A minibinder against lactoylglutathione lyase

The surface we are looking at today belongs to lactoylglutathione lyase. The binder covered parts of two helices, a loop and the neighbouring strands, a patch where hydrophobic side chains lay among charged ones.

The target sequence was: MKPFLEHLNITSTDVDETIRFLLTAMPEFKIRGEGGGEKAQRWVHVGTDESYLCIEDRGATKKGPHKPYVHPGMNHMGFVVSDAKALAKRMKNAGYKQGATYIDHPHRHRYYFLDHDENEYEFIQYFSEKPKERNEY

The starting binder, 91 residues long, was: GKAARLRRLRRLMLIEAEPILAAIAQGEPSLAGVFAEALKDYFGKIDDEKFAKKQAKELKKLAKKTIKDKKLAKELVKMVDDAYEKSKKSK

Computed backbone of the complex, before any changes:
Amino acid sequence: MKPFLEHLNITSTDVDETIRFLLTAMPEFKIRGEGGGEKAQRWVHVGTDESYLCIEDRGATKKGPHKPYVHPGMNHMGFVVSDAKALAKRMKNAGYKQGATYIDHPHRHRYYFLDHDENEYEFIQYFSEKPKERNEY
Amino acid sequence: GKAARLRRLRRLMLIEAEPILAAIAQGEPSLAGVFAEALKDYFGKIDDEKFAKKQAKELKKLAKKTIKDKKLAKELVKMVDDAYEKSKKSK
Repeated sequence: MKPFLEHLNITSTDVDETIRFLLTAMPEFKIRGEGGGEKAQRWVHVGTDESYLCIEDRGATKKGPHKPYVHPGMNHMGFVVSDAKALAKRMKNAGYKQGATYIDHPHRHRYYFLDHDENEYEFIQYFSEKPKERNEY
Repeated sequence: GKAARLRRLRRLMLIEAEPILAAIAQGEPSLAGVFAEALKDYFGKIDDEKFAKKQAKELKKLAKKTIKDKKLAKELVKMVDDAYEKSKKSK
């Protein structure tokens, strides 16, 4: 098996709200596991059998000072989805803040949304299975 | 404790079910299959029979409240019953 990106771990000010964001966008995701809580940091794993996000409660009530695209660190997370337009409709109907939208490329459409902690997520639908076309800029 | 765990499981039920049912109501009835899989996963986590029965009742109520199309709501309600009964047999 080749190496692959199996998970990311993020701190959330409201773990349940992060889960709701993810499942609104990607209802095919599942809660793989959960633990902690009362006396330890609460954590939840949300994703597929192959990969997931680990979402932790560390007692934070406000997002930190990190600014994506300004400070070193994470800018956004990207997910491939089967129907990005339907996803965008669900996210807008749920009241989530929409970021950039790029639908002019012949081989992919990309939609960005922000969760309640201002983490940015890119959702990509590809219209080609050819690596050359999927990687075209 | 046990009471806290059951409260978390109920919260997770709502977080998993509400987005799917909302999408179905908003014009994505094909997500009924995703709903069925979410139910299977959820009931697989429950080993308290009385709690499972209560959650099945609440999920059916949520589906009927959320889905205005009576035929579709009945189909989703049947999916809840099927998932609950199947989880009962495997425990």

All the structures and effects on binding I describe were computed by a prediction model, and none was measured at the bench.

In the starting design, the binder's first helix ran across the patch, from target E34 at one end, past I19 and L23, to R90 and N93 at the other. A short loop led into the second helix, which lay against the target's loop from P27 to I31. This design was our first reference. Each candidate made one change to the reference and replaced it only if predicted to be better.

We began with E16Q, in the first helix, and it gave a predicted gain. The glutamate had rested against target L23 and I31, whereas the glutamine kept only L23. Those contacts hardly explained an improvement, but removing a negative charge beside hydrophobic residues may have lowered the cost of shedding water. This candidate became the reference.

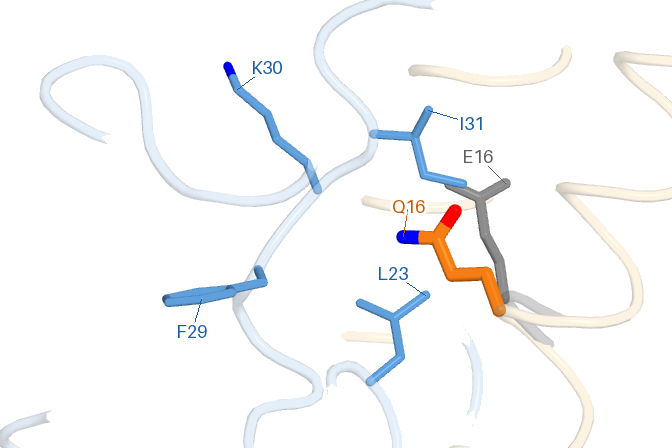
E16Q is shown with the old side chain in gray, the new one in orange, and target L23, F29, K30 and I31 in blue. Only one of the repeated predictions is pictured each time, with dashes for its possible hydrogen bonds; the description keeps to bonds found in a majority of the models.

One turn along the helix, P19V brought a predicted gain. Proline had touched target T24, and valine reached both T24 and L23, although binder I15 lost touch with target I19. Valine may have fitted this surface better, and it also restored the backbone NH that a proline cannot offer a helix. The reference now carried E16Q+P19V.

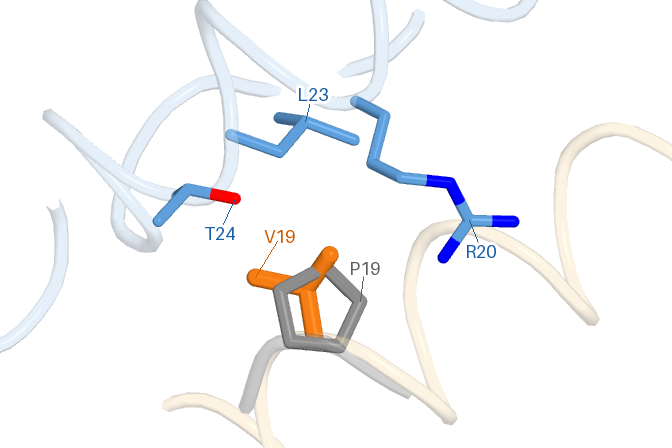
P19V is shown beside target R20, L23 and T24.

P29D, at the start of the second helix, left the prediction about where it was. Neither residue made a lasting contact with the target, so the new charge apparently had little to act on. Like any tie, it was set aside.

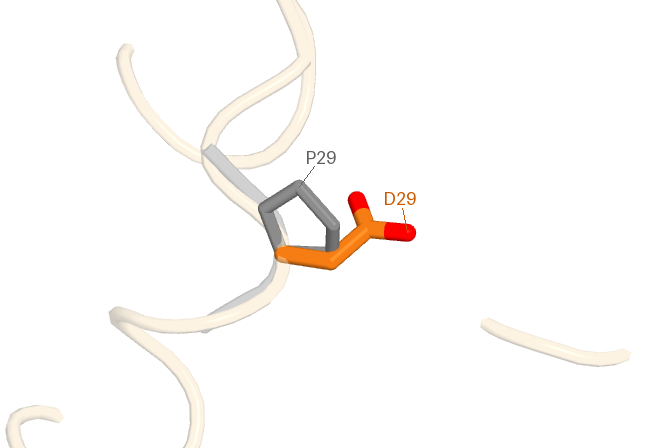
P29D is shown with no target residue near enough to draw.

With A23E came a large predicted loss. The alanine in the first helix had sat against target R90, and glutamate stayed there without forming a salt bridge. Meanwhile binder Q26 stopped leaning on target N93, and binder R11 came near the similarly charged target R42. I would infer that the larger, charged side chain fitted poorly and disturbed the seating of the helix. Alanine stayed.

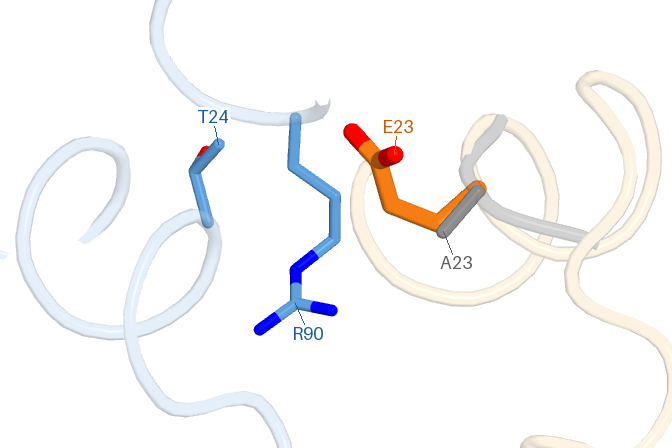
A23E appears with target T24 and R90.

Earlier in that helix, R11N made no appreciable difference to the prediction. Arginine had lain against target D16 and formed a salt bridge with it, while asparagine offered a hydrogen bond instead. A neutral polar partner seemed sufficient for that aspartate.

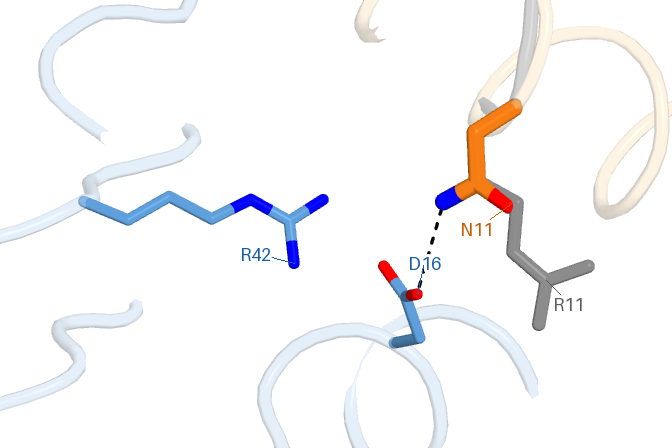
R11N appears with target D16 and R42.

Next door, L12Q came out about level with the reference. Leucine had nestled against target I19, E34 and V44. Glutamine lay against target I31 and E34 and hydrogen bonded to the latter, which perhaps made up for the hydrophobic contacts it gave away.

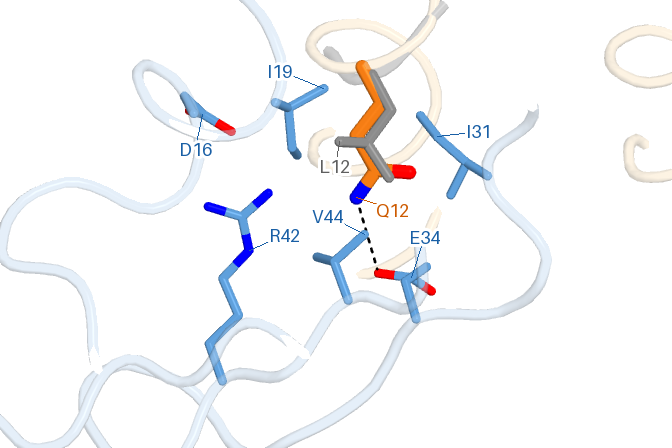
L12Q is shown among target D16, I19, I31, E34, R42 and V44.

In the binder's connecting loop, E28T produced a predicted loss. Glutamate had lain along target R90 in a salt bridge, and threonine found no stable partner. Binder A23 also came away from target R90, and binder V34 from target P27. This suggested that the charge pair helped hold its surroundings in place, and the reference kept its glutamate.

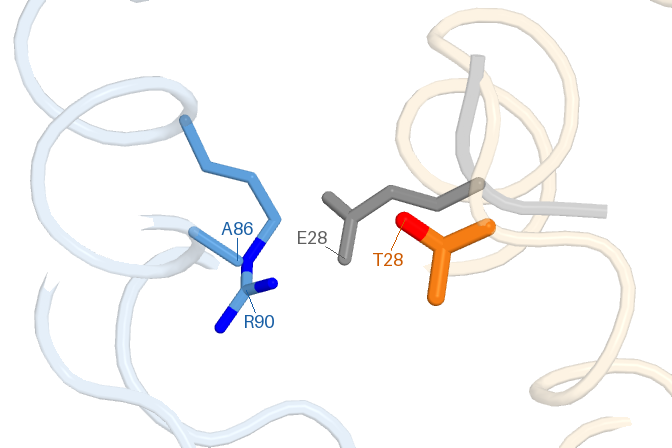
E28T on the binder is shown with target A86 and R90.

Q26M, at the end of the first helix, was neutral in the prediction. Glutamine had both touched target N93 and hydrogen bonded to it. Methionine gave up the bond but spread across target K89 and N93, apparently an even trade.

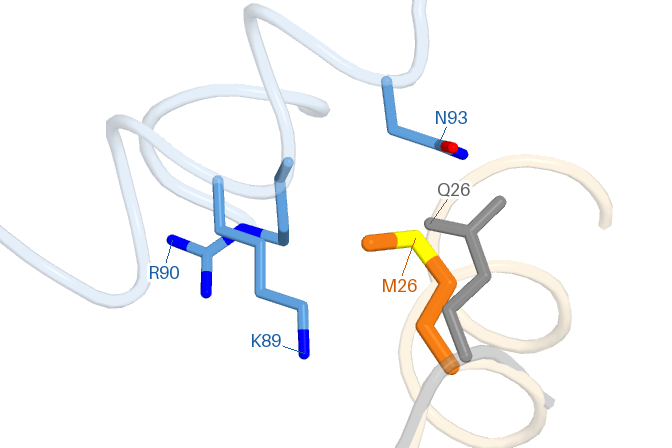
Q26M appears beside target K89, R90 and N93.

Back in the binder's loop, E28P led to a predicted loss and was dropped. Proline kept neither the salt bridge nor the close contact with target R90. No other contacts disappeared this time, which pointed to the missing glutamate itself, though proline's rigid backbone could also have contributed.

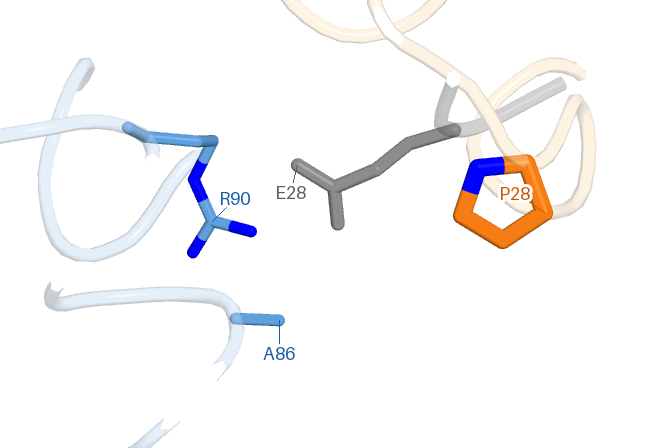
E28P on the binder is drawn with target A86 and R90.

For E18T, in the first helix, neither gain nor loss was predicted. The glutamate's salt bridge to target R20 vanished, and threonine put nothing lasting in its place. Salt bridges evidently differed in value here, perhaps because water can satisfy some charges about as well as a partner does.

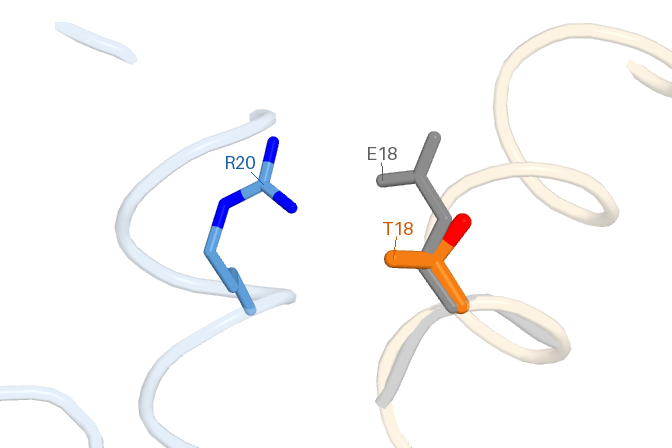
E18T is shown next to target R20.

V77S, in the fourth helix, left predicted binding essentially unchanged. Neither valine nor serine engaged the target consistently, so this candidate told us little about the interface.

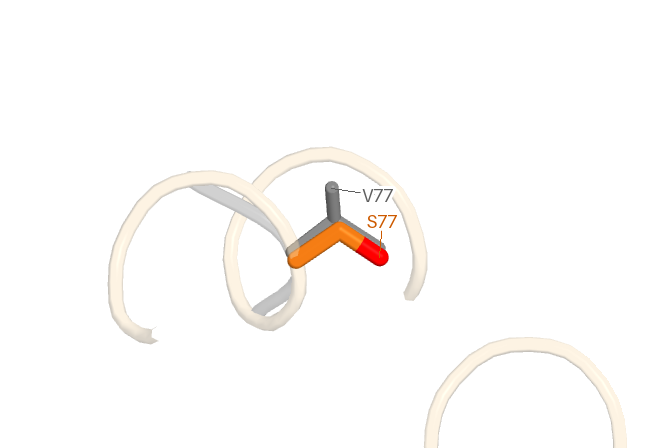
V77S appears without any target residue in drawing range.

In the second helix, K45Y roughly tied with the reference. Lysine had hydrogen bonded to the backbone of target I31, and tyrosine did likewise. A backbone group can pair with quite different residues, so the positive charge appeared dispensable.

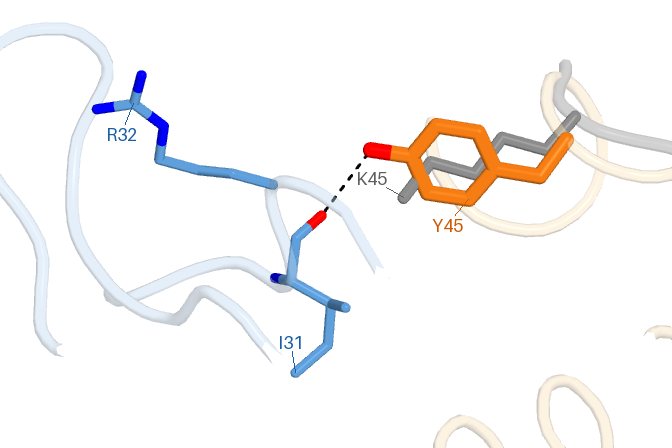
K45Y is shown with target I31 and R32.

The prediction scarcely moved with R8F, early in the first helix. Arginine had lain on target E34 in a salt bridge, whereas phenylalanine settled against target G37 and R42. Binder R5 picked up contacts with target E34 and G35 and a hydrogen bond to the backbone of G36, so this nearby arginine may have compensated.

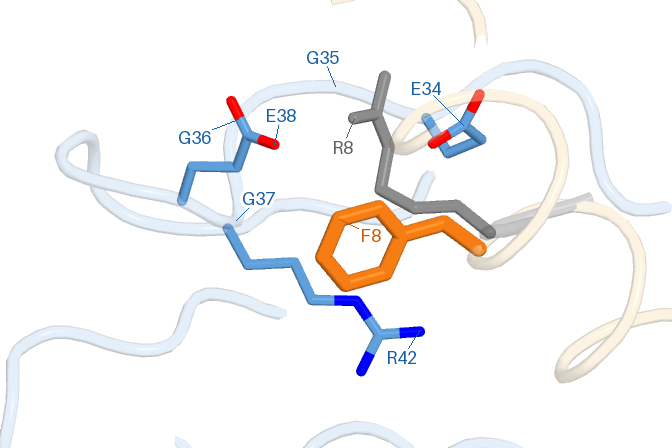
R8F is drawn with target E34 through E38 and R42.

Q16K registered as no real change in predicted binding. In the reference, the glutamine touched target L23 and by now also hydrogen bonded to the backbone of target F29. Lysine preserved both interactions, and its positive charge seemed acceptable here.

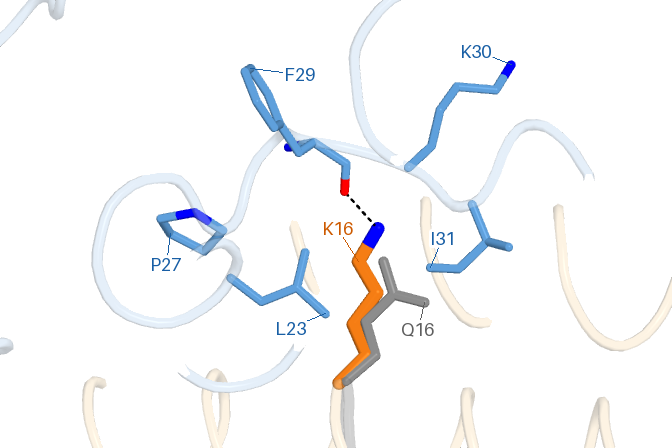
Q16K appears with target L23, P27, F29, K30 and I31.

E28R, in the binder's loop, resulted in a large predicted loss. Where glutamate had paired with target R90, arginine put two positive charges close together. It did form a salt bridge with the target's own E28, but binder A23, Q26 and V34 lost their packing against target R90, N93 and P27, respectively. Repulsion added to a missing attraction would explain why it fared worse than threonine or proline. The reference stood.

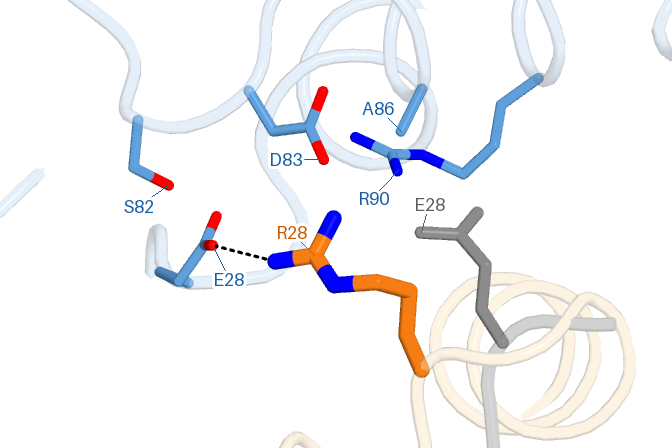
E28R on the binder is shown with target E28, S82, D83, A86 and R90.

Q16A was predicted to do about as well as the reference. Alanine only grazed target L23 and lacked the hydrogen bond to target F29. Since glutamine, lysine and alanine performed alike, the earlier gain at this position probably came from removing glutamate.

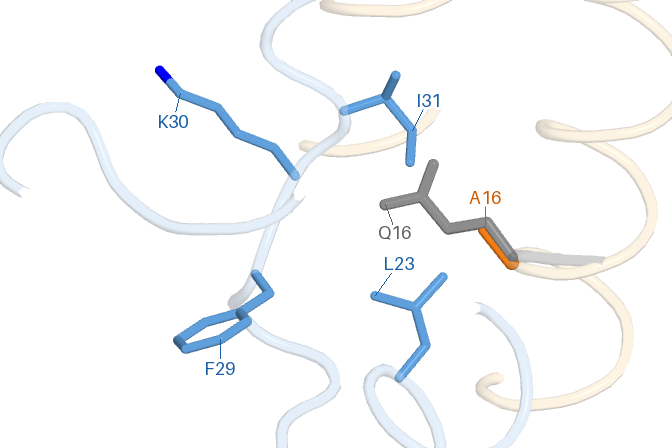
Q16A is shown beside target L23, F29, K30 and I31.

For L12N, the outcome was a predicted loss. Leucine's contacts with target I19, E34 and V44 gave way to a contact with I31 and a hydrogen bond to R42. Binder L9 also left target E34, binder R11 pressed against the like-charged target R42, and binder V19 picked up target R20. Because glutamine had been tolerated, polarity alone was an unlikely cause. Asparagine may have been unable to supply either leucine's hydrophobic fit or glutamine's reach to target E34.

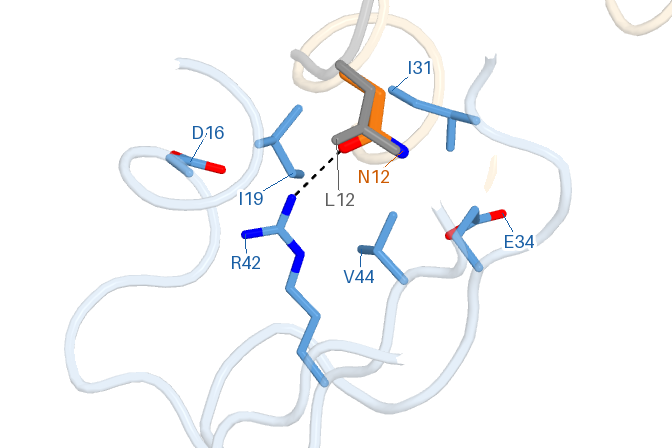
L12N is drawn among target D16, I19, I31, E34, R42 and V44.

The best design overall was therefore E16Q+P19V, which showed a large predicted gain over the start and a confidently modelled interface.

Its sequence was: GKAARLRRLRRLMLIQAEVILAAIAQGEPSLAGVFAEALKDYFGKIDDEKFAKKQAKELKKLAKKTIKDKKLAKELVKMVDDAYEKSKKSK

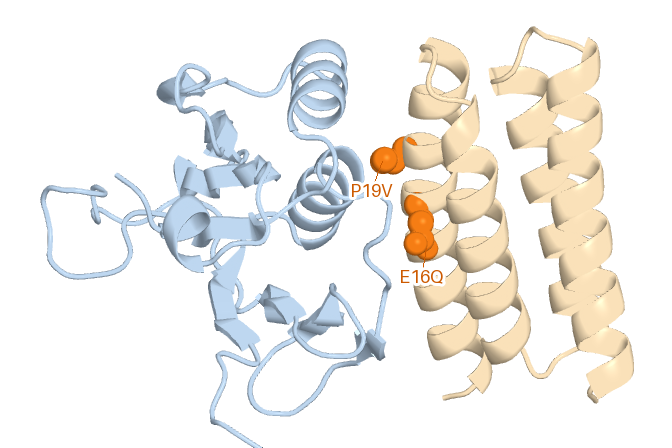
The whole final complex is shown with the target in pale blue, the binder in pale orange, and the side chains of E16Q+P19V as orange spheres.

So what did this target want from a binder? The predictions favored a first helix lying across its hydrophobic patch, with valine over proline at binder position 19, facing target L23 and T24. At binder position 16, glutamine, lysine and alanine all served, and at position 12 leucine or glutamine did, both keeping contact with target E34. Around target R90 the predictions were most demanding, favoring a small alanine at binder position 23 and a salt-bridging glutamate at position 28. Binder positions 8, 11, 18, 26 and 45 made polar contacts, yet each accepted the one alternative tried. The binder residues to avoid, by these predictions, were glutamate at 16 or 23, asparagine at 12, and replacements at 28 that broke the pairing with target R90, above all one that faced it with another positive charge.